The starting design is an antibody Fv directed at a DNA-binding protein from Xanthomonadaceae, and it sits against a largely helical surface of that target.

Target sequence: MQQPAPGLDLNRKVRAAFIAQGTTLKGWCRDNDIRFSNARECLIGSRNGPKSQALRARIIKASGMRAAA

Starting design: VH: QVQLVQSGAEVKKPGSSVKVSCKASGGTFSIYIISWVRQAPGQGLEWMGWINTSNGKTNYAQKFQGRVIITADESSNTAYMELNSLKSEDTAVYYCAKNILYSYTGGKFSPVFALDIWGQGTMVTVSS VL: DIVLTQTPLSLPVSLGDQASISCRSSQSDDWFEDDDNLHWYLQKPGQSPKLLIYKVSNRASGVPDRFSGSGSGTDFTLKISRVEAEDLGVYFCSQPGDGLRTTFGAGTKLELK

Folding the sequences together gives this model.
């Protein structure tokens, strides 16, 4: 089972998914004690170690973004 | 092709409440965020709050917190704004509006939060 | 919350003039990263507001190319290259902030001299 590829496209889709819920990625990060820069870097892929991969998956799930139709 | 049609004008006494409806047609109501914005005579626009129709989540302007209730009924594609404890300064035209939530420009998918479709407005007059 | 300051509040013009309207935000928009969500609306007399420009510089559907928007950070500008009678009305800038709470500027009335 493959996760969505990190990159600018993933970052933008995740941010839009949070907006569709009535919040923002930055707002969600604040509410969950996550550094916004870490969230951005893991979505874009500039950080991709095991902790970053786990955070990416958590953020994608929280956003409600659907990986594929 | 989305249209928002609001309920008719209302005349109210101070201390009463008003409930304005906003019926959507076209598009998919369950994915909308509906904002309410008012405009007192001769004045500017004042955002009151929004509702996310998919999950019922609301966010209200601080000025209206405790007096405004925004709801949605998915079965009728209608959002409602109820304003309680009316005062003469609540005399205004009340608009509902739908948000754009993303754009695709220059090959980029981008988040947006702008009001692209507006209802016709509902005049609420509060007088003794 | 964000405060948006529009200048001028009244802009008298002759038809065919170029017009320029300023909107200054009390804080930079960090909520949307590289996608400043500063929007412009036009309210013609007796009508509902209509979206004119979204995200600084993108024209809404049906908006003529004589309208252009620019700016970044806290300073934004709407320009009309050649004012036509149908352009008269009140222009509002708007921006969402924390919690997607929306702010409007006070408006700029574009009117004939």
């Amino acid at each position: 089972m493959q996760q969505p590829a990190p990159g600018l496209d993933l970052n933008r889709k995740v941010r839009a998914a949070f907006i569709a819920q009535g919040t923002t990625l930055k707002g969600w990060c604040r509410d969950n004690d996550i550094r916004f820069s870490n969230a951005r870097e893991c979505l874009i892929g500039s950080r991709n170690g095991p902790k970053s991969q786990a955070l990416r998956a958590r953020i994608i799930k929280a956003s409600g973004m659907r990986a594929a139709a | 092709q989305v249209q928002l049609v609001q309920s008719g004008a209302e005349v109210k006494k101070p201390g009463s409440s008003v409930k304005v409806s906003c019926k959507a047609s076209g598009g998919t109501f369950s994915i909308y965020i509906i904002s309410w914005v008012r405009q007192a005579p001769g004045q500017g626009l004042e955002w009151m709050g929004w509702i996310n129709t998919s999950n019922g989540k609301t966010n209200y302007a601080q000025k209206f917190q405790g007096r405004v209730i925004i709801t949605a009924d998915e079965s009728s594609n209608t959002a409602y704004m109820e304003l309680n404890s009316l005062k003469s300064e609540d005399t205004a035209v009340y608009y509902c509006a739908k948000n754009i939530l993303y754009s695709y420009t220059g090959g980029k998918f981008s988040p947006v939060f702008a009001l692209d479709i507006w209802g016709q407005g509902t005049m609420v007059t509060v007088s003794s | 919350d964000i405060v948006l300051t529009q200048t001028p509040l009244s802009l008298p013009v002759s038809l065919g003039d170029q017009a320029s309207i300023s909107c200054r935000s009390s804080q930079s928009d960090d909520w949307f990263e590289d996608d400043d969500n500063l929007h412009w609306y036009l309210q013609k007399p007796g009508q509902s507001p209509k979206l004119l420009i979204y995200k600084v510089s993108n024209r809404a559907s049906g908006v003529p190319d004589r309208f252009s928007g620019s700016g970044s950070g806290t300073d934004f500008t709407l320009k009309i290259s050649r004012v036509e009678a149908e352009d008269l009305g009140v222009y509002f800038c708007s921006q969402p902030g924390d919690g997607l709470r929306t702010t409007f500027g006070a408006g700029t009335k574009l009117e004939l001299k």

The structures and binding outcomes described here are all computed predictions, not measurements. Residues are numbered sequentially along each chain, without an antibody numbering scheme.

In CDR-H3, heavy-chain Leu101, Phe109, Pro111 and Phe113 cover the target helix from Arg12 to Ala20. Heavy-chain Trp50 and Asn52 and light-chain Leu100 surround the end of that helix and the target's Gly22–Thr24 loop. Light-chain Asp30, Glu33 and Asp98 form salt bridges to basic target residues. Each design below is made from, and compared with, the best so far, called the parent sequence.

Problem: What does heavy-chain L101W/F109Q/P111Y do to the starting design?

Solution: The result is expected to be a much weaker binder. The original side chains lie against target Arg12, Lys13, Arg15, Ala16, Ile19 and Ala20, whereas the mutant cannot be placed reliably. Two bulky new rings may crowd the helix, but no single mutation can be blamed.

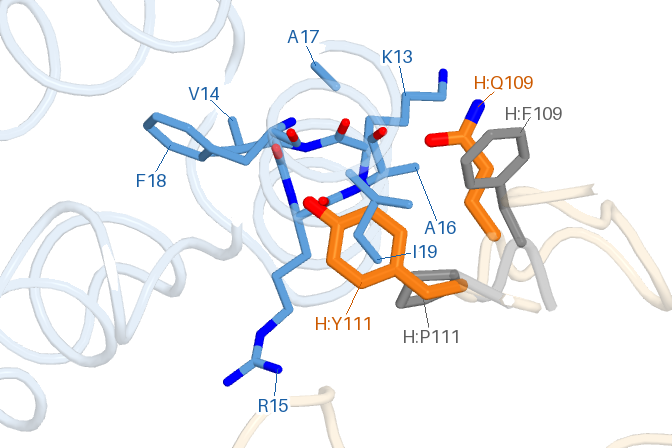
Heavy-chain P111Y/F109Q laid onto the parent pose beside target Lys13 to Ile19, with old side chains gray, new ones orange and target residues blue. The close-ups each come from a single predicted structure, whose polar contacts are dashed; a bond that most other predictions lack is treated as absent in the text.

Problem: How does heavy-chain F109W fare alone?

Solution: A weaker binder is expected. Heavy-chain Phe109 rests against target Arg12, Lys13 and Ala16, and with tryptophan the pose becomes uncertain. The larger ring probably fits this patch poorly.

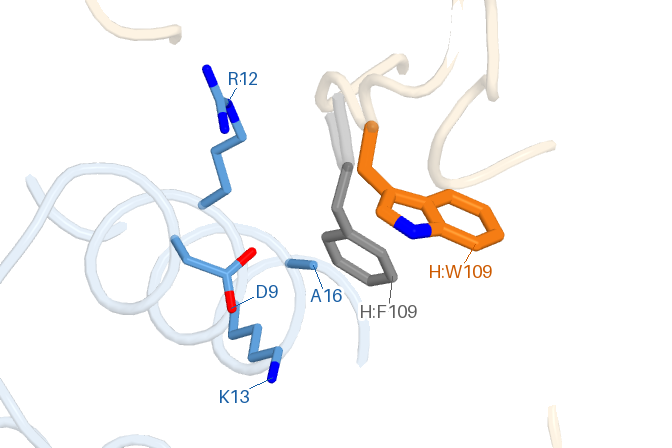
Heavy-chain F109W beside target Asp9, Arg12, Lys13 and Ala16.

Problem: What follows from heavy-chain W50F/F109L with light-chain E33Y?

Solution: This design is expected to be a weaker binder. It shrinks the side chains facing target Gly22 and the helix, and removes the charge paired with target Arg15 and Arg40. No dependable pose emerges to show which change matters.

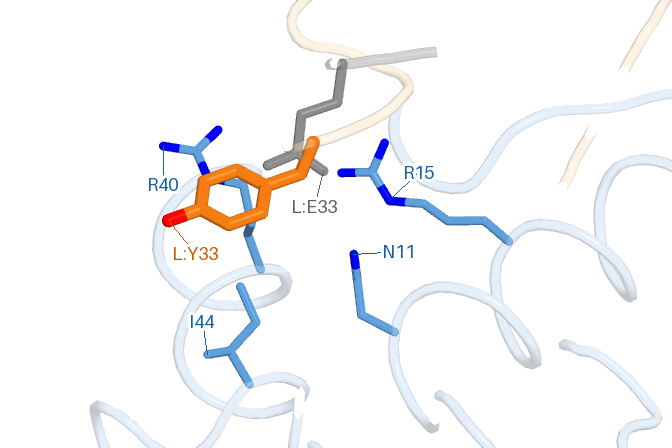
Light-chain E33Y near target Asn11, Arg15, Arg40 and Ile44.

Problem: What if heavy-chain F109L comes with light-chain D30N/E33P?

Solution: Predicted binding is about the same, and the parent sequence stays. Heavy-chain Leu109 only grazes the helix, and salt bridges to target Lys26, Arg15 and Arg40 disappear. New contacts may compensate: light-chain Asn30 makes a backbone hydrogen bond to target Arg15 and meets Phe36, while light-chain Pro33 lies against target Arg12 and Arg15.

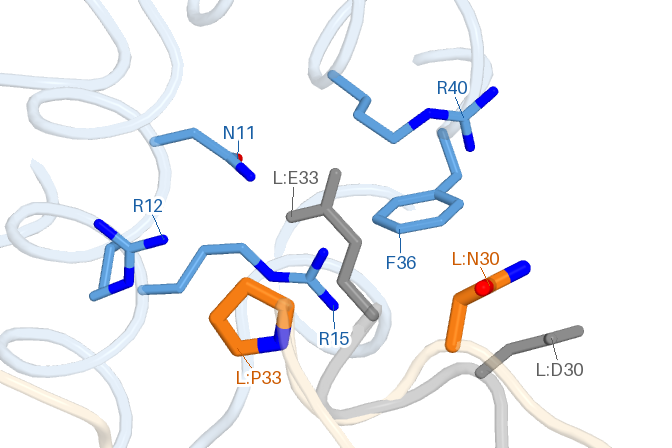
Light-chain E33P/D30N, with the old binder laid onto the new pose, near target Arg12, Arg15, Phe36 and Arg40.

Problem: How does heavy-chain P111E/V112P with light-chain D30E compare?

Solution: It is expected to be a weaker binder. Heavy-chain Glu111 pairs with target Arg15 but gives up proline's contact with Ala16, and heavy-chain Pro112 loses valine's faint touch on target Ile19. The acid at light-chain position 30 switches from target Lys26 to Arg30. The pose shifts, and the new salt bridges apparently do not repay the disturbed fit.

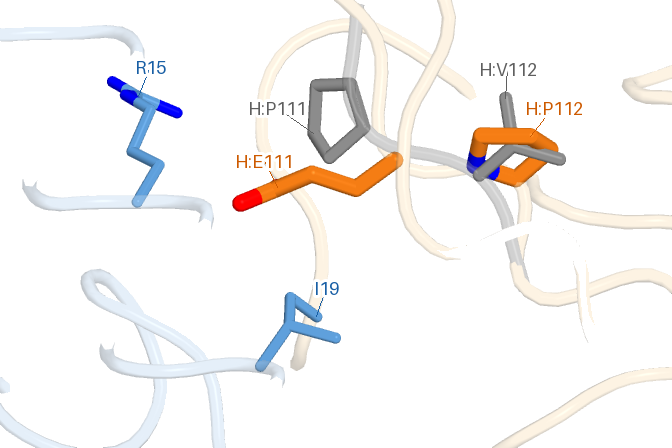
Heavy-chain P111E/V112P, with the old binder laid onto the new pose, near target Arg15 and Ile19.

Problem: What is the effect of heavy-chain I100R?

Solution: The design is expected to be a stronger binder and becomes the parent sequence. Neither isoleucine nor arginine at this CDR-H3 position steadily touches the target. Elsewhere, heavy-chain Pro111 replaces heavy-chain Lys108 against target Arg12, and light-chain Glu33 loses its packing against target Arg15. The effect may be indirect, through loop shape, but the contacts do not explain it.

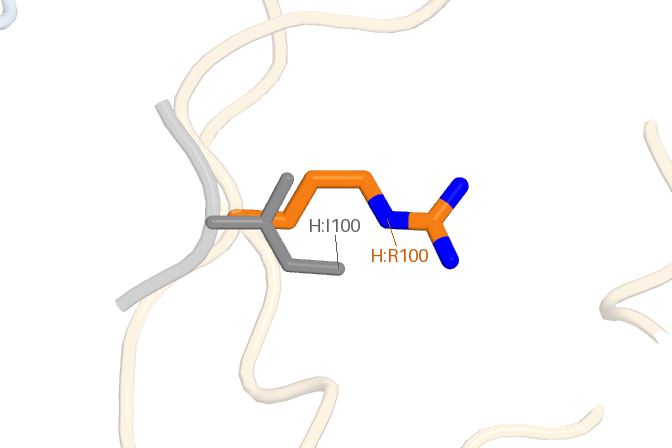
Heavy-chain I100R, with no target residue close enough to be drawn.

Problem: What does heavy-chain S54Y do in CDR-H2?

Solution: The expectation is a weaker binder. Serine brushes target Ala20, while tyrosine finds no lasting partner. Heavy-chain Asn52 also loses its hydrogen bond to the backbone of target Gln21, a possible cost of the ring in this version of the loop.

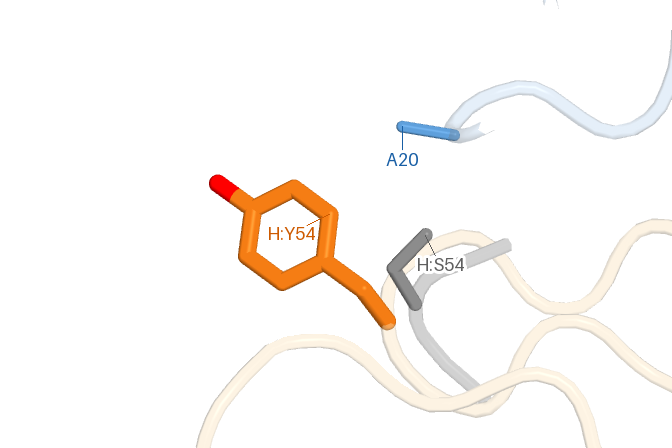
Heavy-chain S54Y near target Ala20.

Problem: How does heavy-chain N52S with light-chain E33M/L100S turn out?

Solution: It is expected to be a much weaker binder. The mutations alter three attachments: hydrogen bonds to the backbone of target Ala20 and Gln21, a salt bridge to target Arg40, and leucine's cover over target Ile19 and the adjoining loop. Their combined loss may be why no reliable pose is found.

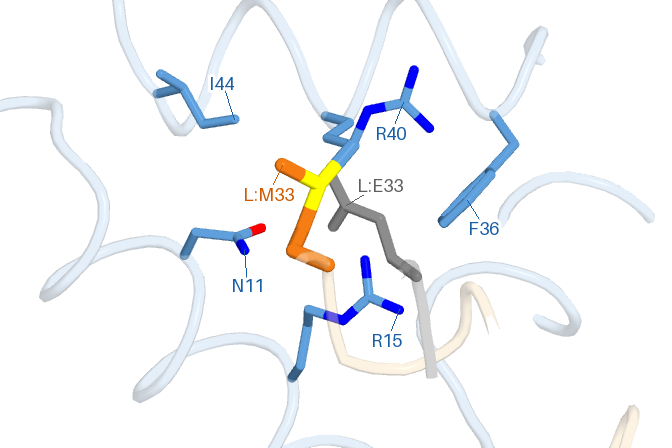
Light-chain E33M near target Asn11, Arg15, Phe36 and Arg40.

Problem: What about heavy-chain K108H with light-chain E33W/D35Q?

Solution: A much weaker binder is expected here too. Replacing heavy-chain Lys108 could ease repulsion from target Arg12, but the light-chain mutations remove acids paired with target Arg40 and Arg15. The pose is unresolved, so lost charge pairing is only a plausible cause.

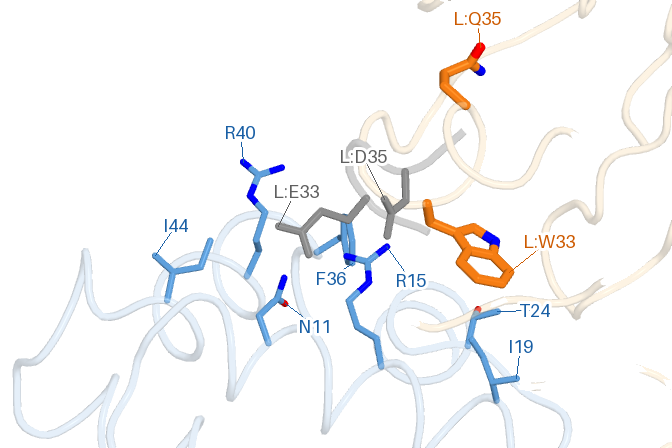
Light-chain E33W/D35Q near target Arg15, Ile19, Phe36 and Arg40.

Problem: What comes of heavy-chain F109P/V112A/F113R?

Solution: This combination is expected to be a much weaker binder. It removes the rings lying against target Arg12, Lys13, Ala16 and Ile19, and trims a valine that skims the last of these. The complex cannot be modelled with confidence. A charge beside hydrophobic target Ile19, or a new proline constraining CDR-H3, could contribute.

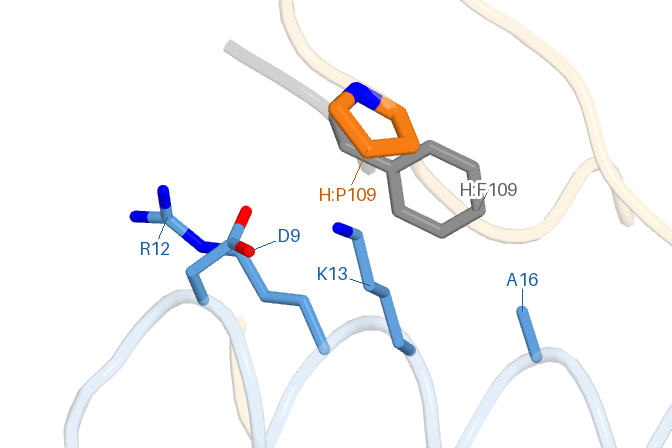
Heavy-chain F109P laid onto the parent pose beside target Asp9, Arg12, Lys13 and Ala16.

Problem: How does light-chain G99E in CDR-L3 affect binding?

Solution: Binding is expected to be essentially unchanged, so the mutation is not kept. Glycine has no steady contact, whereas glutamate forms a salt bridge with target Arg30. Meanwhile light-chain Glu33 leaves target Phe36. A surface salt bridge competes with water and may add little alone.

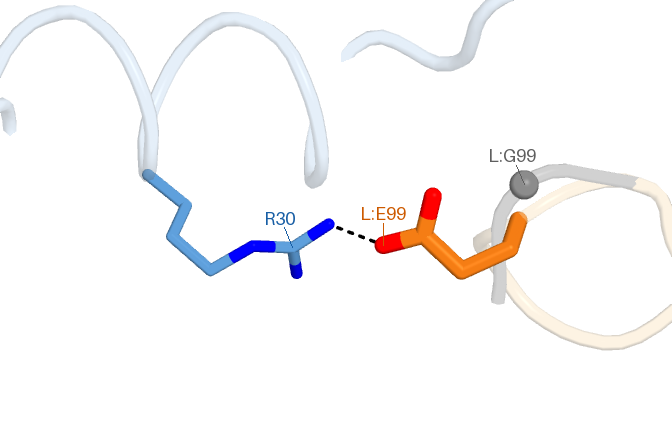
Light-chain G99E beside target Arg30.

Problem: What does heavy-chain F109L do by itself?

Solution: A comparable binder is expected, and the parent sequence stands. Leucine touches target Arg12, Lys13 and Ala16 more lightly than phenylalanine, while heavy-chain Leu101 and Pro111 gain contact with target Ile19. The aromatic ring appears dispensable.

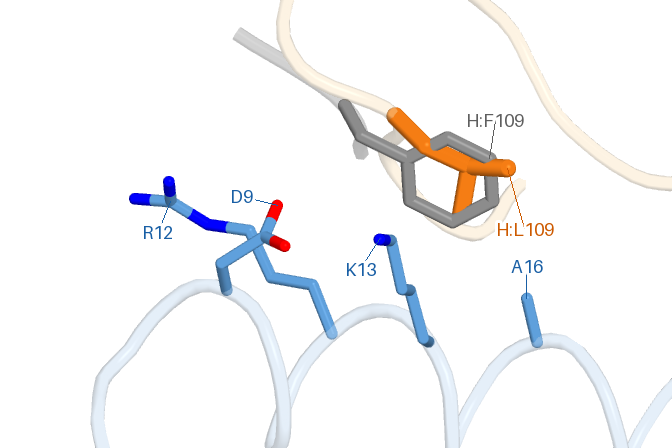
Heavy-chain F109L beside target Asp9, Arg12, Lys13 and Ala16.

Problem: How does light-chain L100N fare?

Solution: It is expected to be a weaker binder. Leucine spans target Ile19, Gly22, Thr23 and Thr24. Asparagine hydrogen-bonds to the backbone of target Ile19 and still meets Gly22, but loses both threonines. The pose shifts and CDR-H2 hydrogen bonds rearrange, suggesting that leucine's broad nonpolar surface helps seat the antibody.

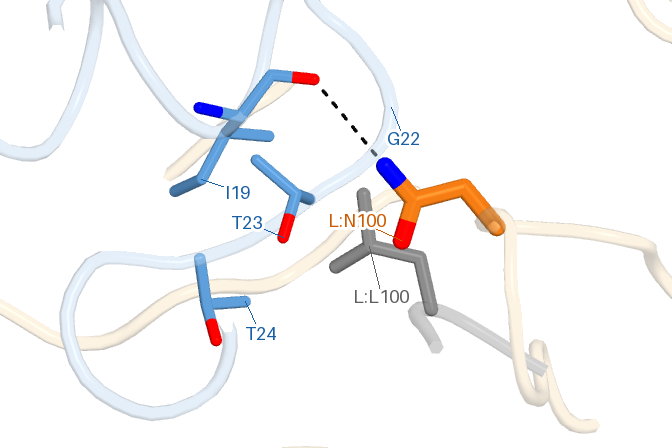
Light-chain L100N beside target Ile19, Gly22, Thr23 and Thr24.

Problem: What results from heavy-chain N52V/F109L with light-chain D35E?

Solution: A stronger binder is expected, and all three mutations enter the parent sequence. Heavy-chain Val52 rests against target Gln21 in place of asparagine's hydrogen bonds, and heavy-chain Leu109 retains target Arg12 and Lys13 but not Ala16. The longer acid at light-chain position 35 pairs with target Arg12 instead of Arg15, and heavy-chain Lys108 no longer holds its like charge near target Arg12. Since F109L alone is neutral, the gain probably involves the other mutations or the combination.

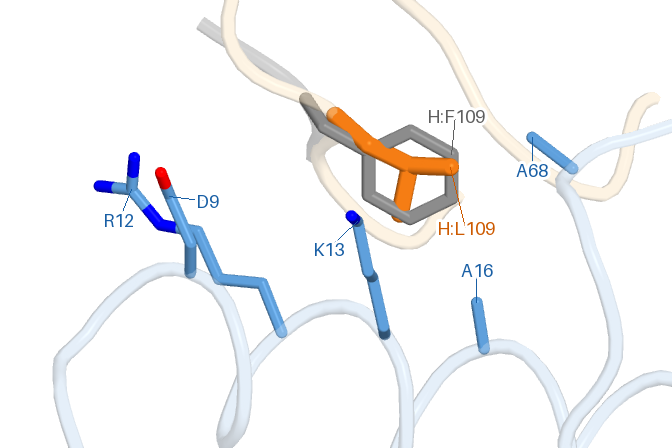
Heavy-chain F109L near target Asp9, Arg12, Lys13, Ala16 and Ala68.

Problem: How does heavy-chain Y102I/L109Q with light-chain W31I compare?

Solution: Predicted binding holds level, and the mutations are not carried forward. Heavy-chain Ile102 gains a glancing contact with target Ala16, while heavy-chain Gln109 keeps target Lys13 but loses Arg12. Light-chain Ile31 meets target Thr24 where tryptophan meets Lys26. These small exchanges seem to balance.

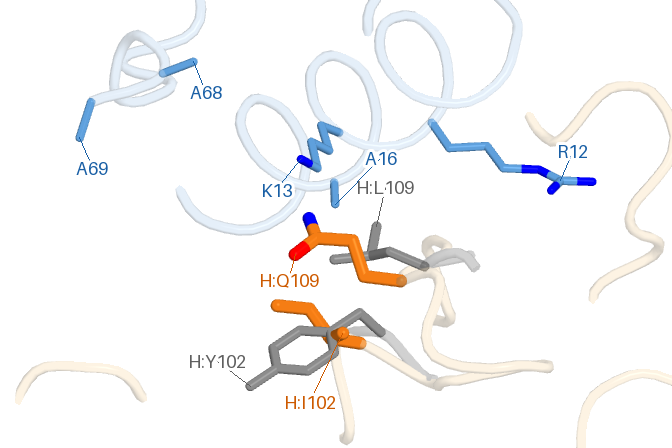
Heavy-chain L109Q/Y102I near target Arg12, Lys13, Ala16, Ala68 and Ala69.

Problem: What does heavy-chain S54Y do in the current parent sequence?

Solution: The design is expected to be a similar binder and is not adopted. Serine now has no steady contact, and tyrosine just reaches target Ala20 and Gln21. With valine at heavy-chain position 52, there is no asparagine hydrogen bond to lose, which may explain why the earlier penalty is absent.

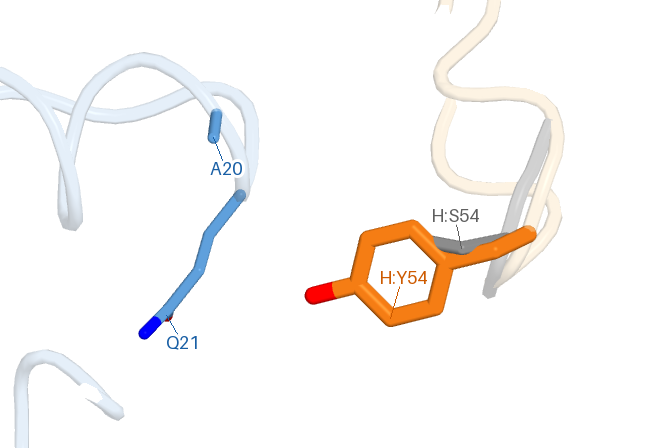
Heavy-chain S54Y near target Ala20 and Gln21.

Problem: What happens when heavy-chain S54Y/L115M joins light-chain G99E?

Solution: This design is expected to be a stronger binder and becomes the parent sequence. None of the replaced residues steadily contacts the target. Now light-chain Glu99 pairs with target Arg30 and heavy-chain Tyr54 skims target Ala20 and Gln21, while heavy-chain Met115 stays out of contact. Light-chain Trp31 gains target Thr24, and light-chain Glu33 gains target Asn11 and Arg40, although heavy-chain Leu109 loses target Arg12. Neither S54Y nor G99E helps when tried singly, and L115M is never isolated, so the credit belongs to the set.

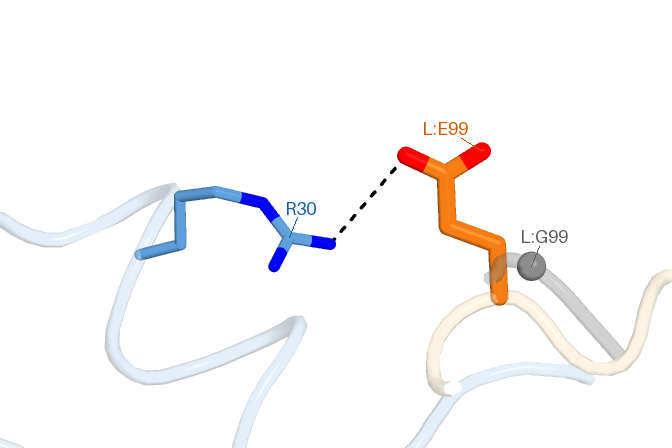
Light-chain G99E beside target Arg30.

Problem: What is the effect of heavy-chain P111I?

Solution: A weaker binder is expected. Proline lies against target Arg12, Arg15 and Ala16, and isoleucine exchanges the first of these for target Ile19. Heavy-chain Phe113 loses that same residue, light-chain Phe32 loses its backbone hydrogen bond to target Arg15, and heavy-chain Lys108 again approaches the positive target Arg12. Proline's compact, rigid ring probably keeps its neighbours in place.

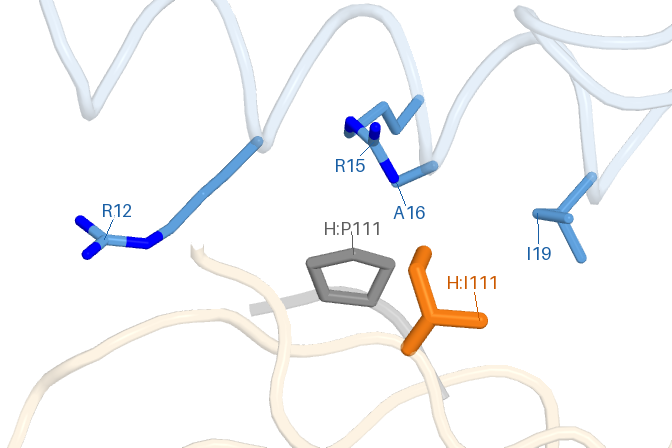
Heavy-chain P111I beside target Arg12, Arg15, Ala16 and Ile19.

The best design overall carries heavy-chain N52V/S54Y/I100R/F109L/L115M and light-chain D35E/G99E. It is expected to be a much stronger binder than the starting design, and its interface is predicted with confidence.

Final design: VH: QVQLVQSGAEVKKPGSSVKVSCKASGGTFSIYIISWVRQAPGQGLEWMGWIVTYNGKTNYAQKFQGRVIITADESSNTAYMELNSLKSEDTAVYYCAKNRLYSYTGGKLSPVFAMDIWGQGTMVTVSS VL: DIVLTQTPLSLPVSLGDQASISCRSSQSDDWFEDEDNLHWYLQKPGQSPKLLIYKVSNRASGVPDRFSGSGSGTDFTLKISRVEAEDLGVYFCSQPGDELRTTFGAGTKLELK

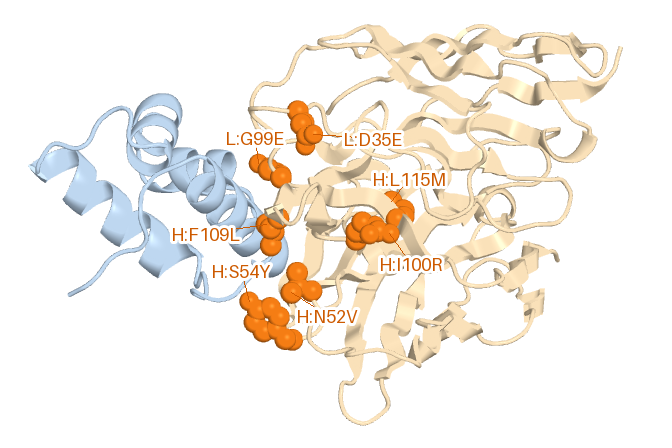
The whole final complex, with the target pale blue, the binder pale orange and side chains that differ from the start as orange spheres.

Against this target, the predictions favor a nonpolar centre bordered by acids. Heavy-chain Pro111, Phe113 and Leu101 cover the target helix around Ala16, Ile19 and Ala20. Light-chain Leu100 and heavy-chain Trp50 and Val52 enclose target Gln21 to Thr24, where heavy-chain Lys57 adds a hydrogen bond to the backbone. At the border, light-chain Glu33 and Asp34 pair with target Arg15, the latter also with target Arg12. Light-chain Asp30 pairs with target Lys26, and light-chain Asp98 and Glu99 with target Arg30. The positive heavy-chain Lys108 finds its partner in target Asp9.

At heavy-chain position 109, the predictions accept leucine or phenylalanine and disfavor tryptophan. They also argue against replacing heavy-chain Pro111 or making light-chain Leu100 polar. Removing CDR-L1 acids usually accompanies weaker predicted binding, though always alongside other mutations. An extra salt bridge is no guarantee of improvement, and positions without direct contact, such as heavy-chain Arg100, can still matter.